# Tuning an antibody Fv against a DUF424 family protein

The target is a DUF424 family protein from a Candidatus Woesearchaeota archaeon: MIVKEHRHPDGKIVLAVCDSDLVGKKFEEGDKQLNLASSFYKGSEQEDLTVGDMMRNSDSVSIVGPKAIQLGLNEGIIEQESILTIAGIPYATTPLEKDI

The starting binder is an antibody Fv: VH: EVQLVESGGGLVQPGGSLRLSCSASGFTLRNYNMHWVRQVPGKGLVWISFTAFFRNRIAYADSVRGRFIISRDNAKNTLYLEMNNLRGEDTAVYYCARGNVILNDWGQGTLVTVSS VL: DIQLTQSPDSLAVSLGERATINCKSSQSIYTKNINFYFLNWYQQRPGQPPRLLIHWASERHSGVPDRFSGSGFGTDFTLTITSLQAEDVAIYYCQQYDNGKVTFGQGTKLEIK

Co-folded model of the target and the binder:
Amino acid sequence: MIVKEHRHPDGKIVLAVCDSDLVGKKFEEGDKQLNLASSFYKGSEQEDLTVGDMMRNSDSVSIVGPKAIQLGLNEGIIEQESILTIAGIPYATTPLEKDI
Amino acid sequence: EVQLVESGGGLVQPGGSLRLSCSASGFTLRNYNMHWVRQVPGKGLVWISFTAFFRNRIAYADSVRGRFIISRDNAKNTLYLEMNNLRGEDTAVYYCARGNVILNDWGQGTLVTVSS
Amino acid sequence: DIQLTQSPDSLAVSLGERATINCKSSQSIYTKNINFYFLNWYQQRPGQPPRLLIHWASERHSGVPDRFSGSGFGTDFTLTITSLQAEDVAIYYCQQYDNGKVTFGQGTKLEIK
């Protein structure tokens, strides 16, 4: 999977995760668009175990693609009800406000 | 290495209470969803409860709702199941498990016997 | 609520032969817009806790021998064990997931003939 950490000035981390074969593509469905050519998803290849650890340690995730979504579900980062689709491509975005 | 160790099982009278513990090692409990699953000796697996690591999500099987309380102590890296108003049908081996869609890691179980 | 029905309840198969275990869900176990099957398979050997074999209907878990495979679609799923070995004597469970809730099939006992 392709992942990129986006660090905010306050120290918060947003993790972009995308299936490797989807990075660089655009998808449209009606008025909706999914732009994976954006620099937001231009990261580096990482193994599933590493991506899982990165998700758990981030403050928010943006996850695109069937394999990335499966990993997010396996990790308990996202739930079924938060999964949306554009042109058959599943995606989800969620903040991770962990209990102390 | 991920390990889960259940304790606190034993013999209890109907209407009684027990608290089960699940001690976790090899991972930080705070970052994982956890489940309790039970198995009546000689019978199948039955899911009991889960607790998510964020958004305070907790769920119970209908058979235990209102009687059982799942909780965690992240500082002690321990999951709990408080069982109240126990009945004969609660007699089972109780497993804790780590996972969400898949239950990857399981403990060895602790036996609870509810009998006069 | 979703129910999982396994068949057969028990079977005996000769060493080296093929065993087939079926699991039927009372309804689809994920959204219509994505083709994810929230169905997993577990092995429980006598006196041991369950162990994961197959996840997402067809994906073999790490360390599981190639003789274990999963398949299916919709509501009908199958666990296949080829070249059956003595260590495969166990009870096998299918399991589904729905928004934090987990359901197990009733189990299928596999014995060596």

The site centres on target residues 66 to 85, a stretch of helix, loop and strand, along with Arg56 and the segment from Thr94 to Lys98. Numbering is sequential along each chain and follows no antibody scheme. Nothing here is measured: every structure and outcome is a computed prediction. Each trial mutates the parent, the best design so far.

## The heavy-chain loops

Trial 1 is heavy-chain p.Asn31Leu, in CDR-H1, where the asparagine only grazes target Arg56 and Lys98. In this variant, the predicted hold on the target is about unchanged, and the parent stays. Leucine merely brushes target Arg56 and Asn57, so it probably buries little extra surface.

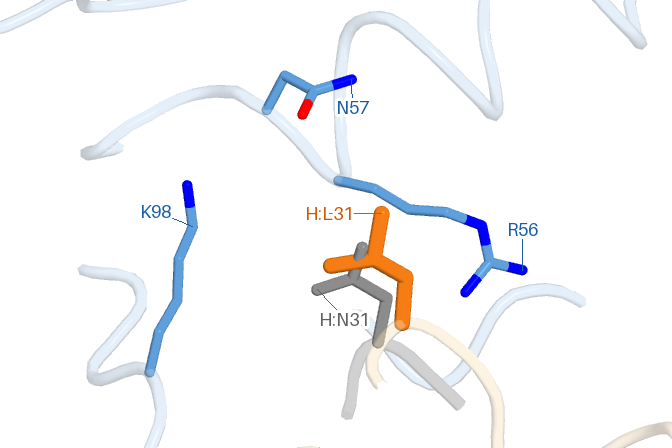
Heavy-chain p.Asn31Leu, with the old side chain gray, the new one orange, and target Arg56, Asn57 and Lys98 blue. Throughout, dashed lines are the polar contacts of just the one model drawn; the discussion ignores those that don't recur across predictions.

Trial 2, heavy-chain p.Phe53Trp, enlarges a CDR-H2 ring that rests on target Ile77 and Lys98. When you put it into the binder, predicted affinity roughly holds, and phenylalanine is retained. Tryptophan still lies against target Ile77, suggesting that either ring can cover that hydrophobic side chain.

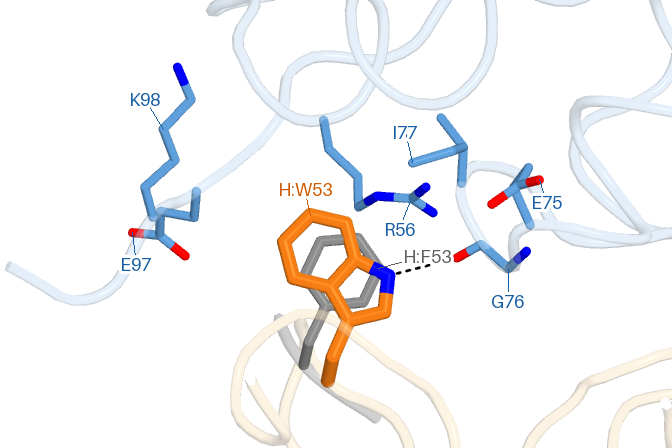
Heavy-chain p.Phe53Trp near target Ile77 and Lys98.

Trial 3 combines heavy-chain p.Phe54Trp + p.Asn100Met. The phenylalanine touches target Ile77, while the CDR-H3 asparagine sits against target Gly76 and hydrogen-bonds to the Leu73 backbone. The pair's predicted affinity trails the parent's, so it is dropped.

Tryptophan keeps the Ile77 contact, but methionine rests on target Asn74 without the asparagine's bond. Elsewhere, CDR-H3 gains hydrogen bonds to Asn74, while heavy-chain Arg55 and light-chain Trp56 lose theirs to the target. This reshuffling may be the cost, and either mutation could cause it.

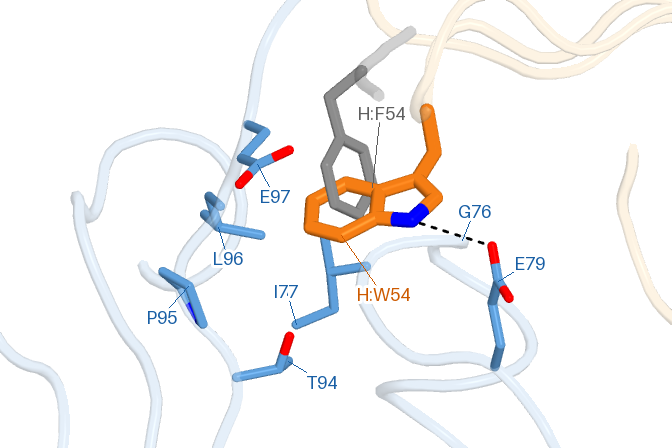
Heavy-chain p.Phe54Trp near target Gly76, Ile77 and Leu96.

## CDR-L1 and target Ile83

Trial 4, light-chain p.Thr31Leu, replaces a threonine that makes no lasting contact with the target. Of parent and variant, the better predicted binder is the variant, which becomes the parent. Leucine reaches target Ile83, and burying these nonpolar side chains together plausibly outweighs a lost contact between light-chain Phe36 and target Ile69.

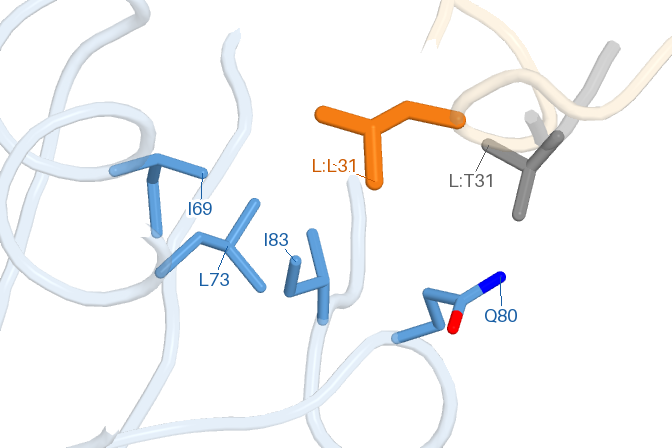
Light-chain p.Thr31Leu near target Ile69, Leu73, Gln80 and Ile83.

## Target Arg56 and the loops around Ile77 and Glu97

Trial 5 is heavy-chain p.Tyr32His. The tyrosine lies against target Arg56 and hydrogen-bonds to it. With histidine, the modelled hold on the target is much the same, so tyrosine stays. The new ring keeps the packing without the hydrogen bond, which suggests that the bond adds little.

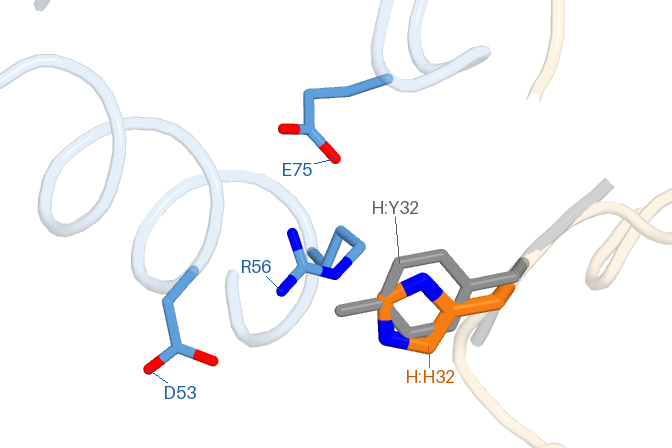
Heavy-chain p.Tyr32His near target Asp53, Arg56 and Glu75.

Trial 6 is heavy-chain p.Phe54His + p.Arg55Lys. In this parent, the phenylalanine touches target Ile77, Leu96 and Lys98. The arginine hydrogen-bonds to target Thr94 and the Pro95 backbone, and through its own backbone to Asp99. When you put both mutations in, predicted affinity rises, and both are carried forward.

Histidine preserves the ring's packing, extends it to target Glu97, and hydrogen-bonds to the backbone of Gly76 and Ile77. Lysine keeps the Thr94 and Pro95 bonds and, in place of the Asp99 link, engages target Glu97 through packing, a salt bridge and a backbone-to-backbone bond. Exposed loop backbone and an acidic side chain likely suit these polar partners, though neither mutation can be credited alone.

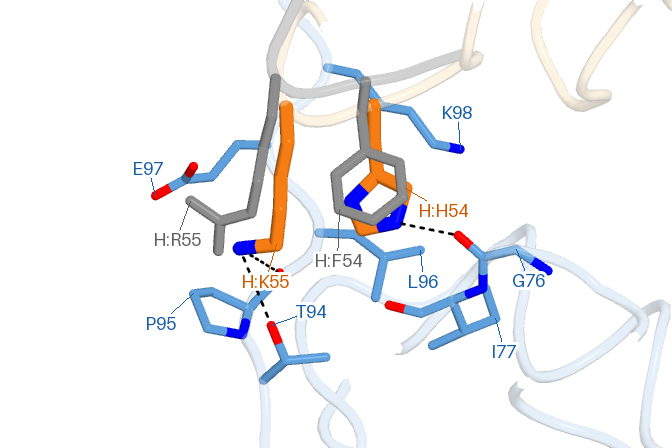
Heavy-chain p.Phe54His + p.Arg55Lys with target Gly76, Ile77 and Thr94 through Lys98.

Trial 7 is heavy-chain p.Asn33Arg + p.Asn100Leu. The first asparagine skims target Gly76, and the second rests on it while bonding to the Leu73 backbone. Predicted affinity falls far behind the parent's, and the pair is discarded. The variant cannot be placed reliably on the target, so there are no contacts to interpret. Crowding by arginine or loss of the backbone bond are only guesses.

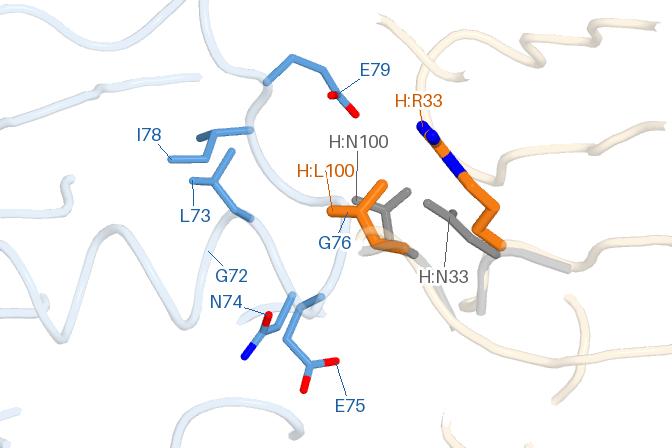
Heavy-chain p.Asn33Arg + p.Asn100Leu overlaid on the parent's pose, near target Leu73, Asn74 and Gly76.

Trial 8, heavy-chain p.Phe53Lys, replaces a ring now nestled against target Ile77, Leu96 and Lys98. The parent is by far the better predicted binder and is kept. Lysine hardly reaches Ile77, heavy-chain His54 loses its bonds to the target backbone, and heavy-chain Asn31 loses its bond to target Lys98. A flexible, charged side chain probably covers this patch poorly and leaves its neighbours unsupported.

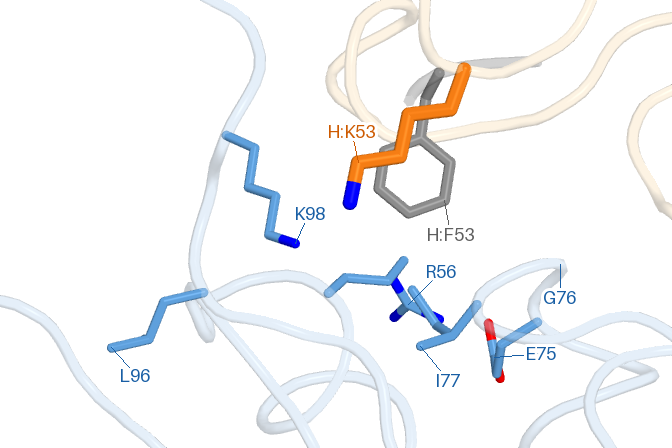
Heavy-chain p.Phe53Lys near target Ile77, Leu96 and Lys98.

## From target Gln70 across to Arg56

Trial 9 is light-chain p.Asn33Ala + p.Glu59Gln. The CDR-L1 asparagine touches target Thr85, while the CDR-L2 glutamate forms a salt bridge with target Lys67 and a hydrogen bond with Gln70. In this variant, the predicted hold is stronger, making it the new parent.

Alanine only brushes the target, and glutamine keeps the Gln70 bond without the salt bridge. Light-chain Ile34 and Tyr97 gain packing against target Gln70 and Glu79 respectively, while light-chain Asn99 loses its bond to target Gln80. The loops may settle more comfortably, but the contacts do not clearly explain the gain or single out either mutation.

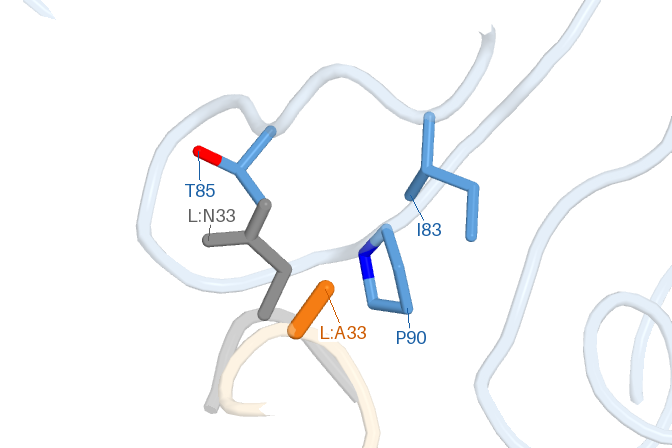
Light-chain p.Asn33Ala near target Ile83, Thr85 and Pro90.

Trial 10 is heavy-chain p.Phe53Ile + light-chain p.Phe36Val. The first ring covers target Ile77, Leu96 and Lys98, and the second meets target Gln70. When you replace both, predicted affinity falls sharply, and the parent stays. No dependable bound arrangement emerges. Smaller, branched side chains may fail to cover these surfaces, though the blame cannot be divided.

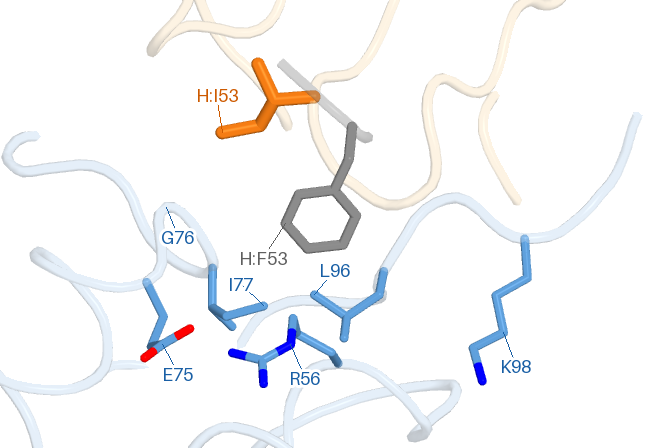
Heavy-chain p.Phe53Ile near target Ile77, Leu96 and Lys98.

Trial 11, heavy-chain p.Tyr32Asp, puts an acid where tyrosine leans on and hydrogen-bonds to target Arg56. Its predicted affinity trails the parent's, so it is dropped. Aspartate does form a salt bridge with Arg56, but the ring packing disappears, and heavy-chain Arg98 ends up near that same positive charge. Heavy-chain Phe53 also loses target Leu96, and heavy-chain His54 trades its Gly76 and Ile77 bonds for the target's Glu97 backbone. The charge pair apparently cannot repay these costs.

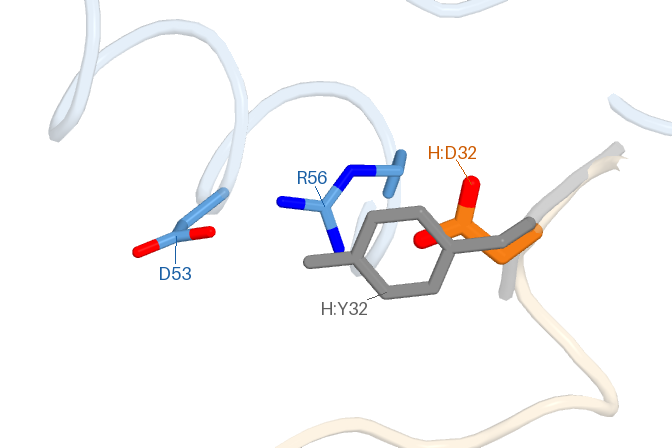
Heavy-chain p.Tyr32Asp near target Asp53 and Arg56.

## Around target Gln80, Arg56 and Glu97

Trial 12, light-chain p.Phe38Leu, changes a CDR-L1 ring that only grazes target Gln80. Neither design is clearly the better predicted binder, so the parent remains. Leucine makes no persistent contact, and although some contacts shift elsewhere, the ring seems to contribute little.

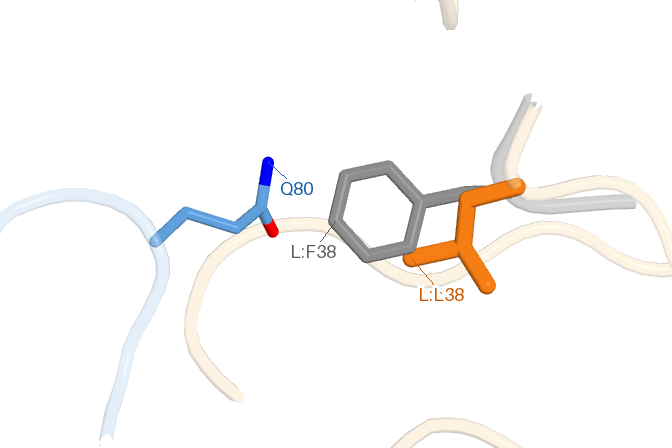
Light-chain p.Phe38Leu near target Gln80.

Trial 13, heavy-chain p.Tyr32Trp, returns to the tyrosine that touches and bonds to target Arg56. The expected hold on the target is about unchanged, and tyrosine stays. Like histidine, tryptophan lies against Arg56 without the bond, supporting the idea that a flat ring is what counts here.

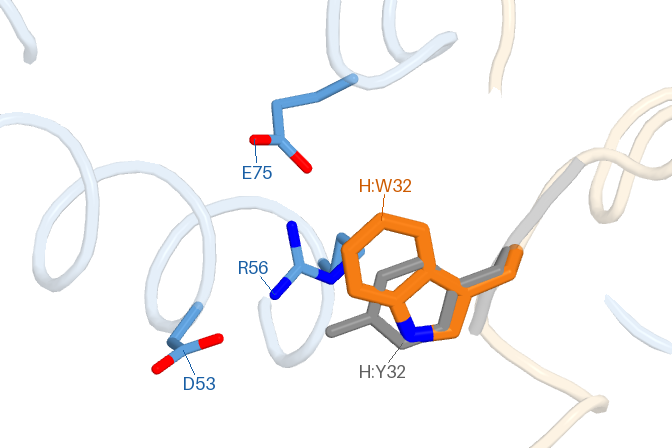
Heavy-chain p.Tyr32Trp near target Asp53, Arg56 and Glu75.

Trial 14 is light-chain p.Asn99His, in CDR-L3, where asparagine skims target Glu79, Gln80 and Glu81. When you put histidine there, predicted affinity roughly holds, and the mutation is not kept. Histidine hydrogen-bonds to target Gln80 and rests against it and Glu81, while light-chain Tyr97 loses its packing on target Glu79. The new polar contacts may do little more than replace those with water.

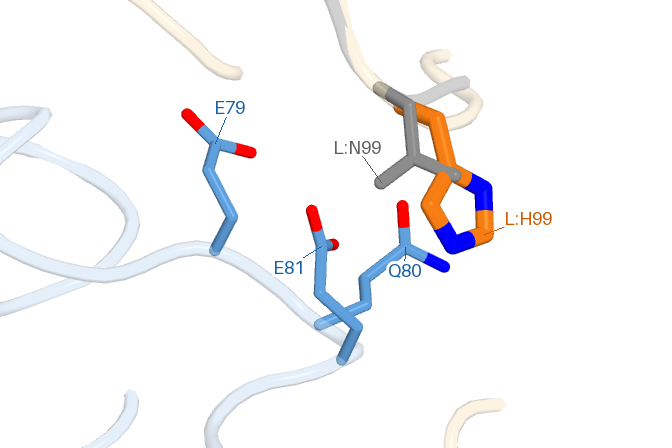
Light-chain p.Asn99His near target Glu79, Gln80 and Glu81.

Trial 15 is heavy-chain p.Lys55Gly + light-chain p.Ile34Leu. The lysine engages target Thr94, Pro95 and Glu97, and the isoleucine sits among target Pro66, Ile69, Gln70 and Pro90. The pair's predicted affinity lags far behind the parent's, and it is discarded.

Glycine retains only the backbone bond to target Glu97, and leucine reaches only Pro66 and Pro90. Stripping away the lysine's interactions and loosening CDR-H2 could explain the drop, but so could the thinner light-chain packing.

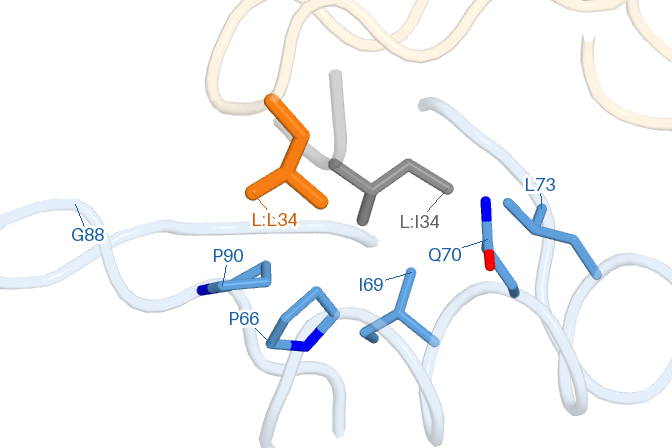
Light-chain p.Ile34Leu near target Pro66, Ile69, Gln70 and Pro90.

## The whole interface

The best design carries heavy-chain p.Phe54His + p.Arg55Lys and light-chain p.Thr31Leu + p.Asn33Ala + p.Glu59Gln. It is predicted to bind far better than the starting Fv, with a confidently modelled interface.

Its sequence is: VH: EVQLVESGGGLVQPGGSLRLSCSASGFTLRNYNMHWVRQVPGKGLVWISFTAFHKNRIAYADSVRGRFIISRDNAKNTLYLEMNNLRGEDTAVYYCARGNVILNDWGQGTLVTVSS VL: DIQLTQSPDSLAVSLGERATINCKSSQSIYLKAINFYFLNWYQQRPGQPPRLLIHWASQRHSGVPDRFSGSGFGTDFTLTITSLQAEDVAIYYCQQYDNGKVTFGQGTKLEIK

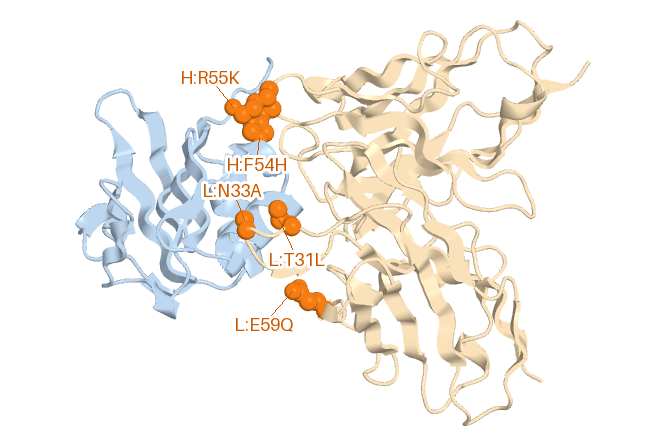
The final complex, with the target pale blue, the binder pale orange and the side chains that differ from the start as orange spheres.

On the heavy chain, the predictions favor aromatic rings at position 32, against target Arg56, and position 53, against target Ile77. Beside the latter, they favor His54 and Lys55 together, offering hydrogen bonds to the target's backbone and a positive charge to its Glu97. On the light chain, they favor a hydrophobic residue at position 31 that reaches target Ile83, plus the Ala33 and Gln59 pair.

They disfavor replacing those heavy-chain rings with aspartate at 32 or lysine at 53. Heavy-chain Asn33, Lys55 and Asn100 and light-chain Ile34 and Phe36 look safest left alone, although that evidence comes only from paired mutations. Heavy-chain position 31 and light-chain positions 38 and 99 tolerate the mutations tried, with no clear predicted gain.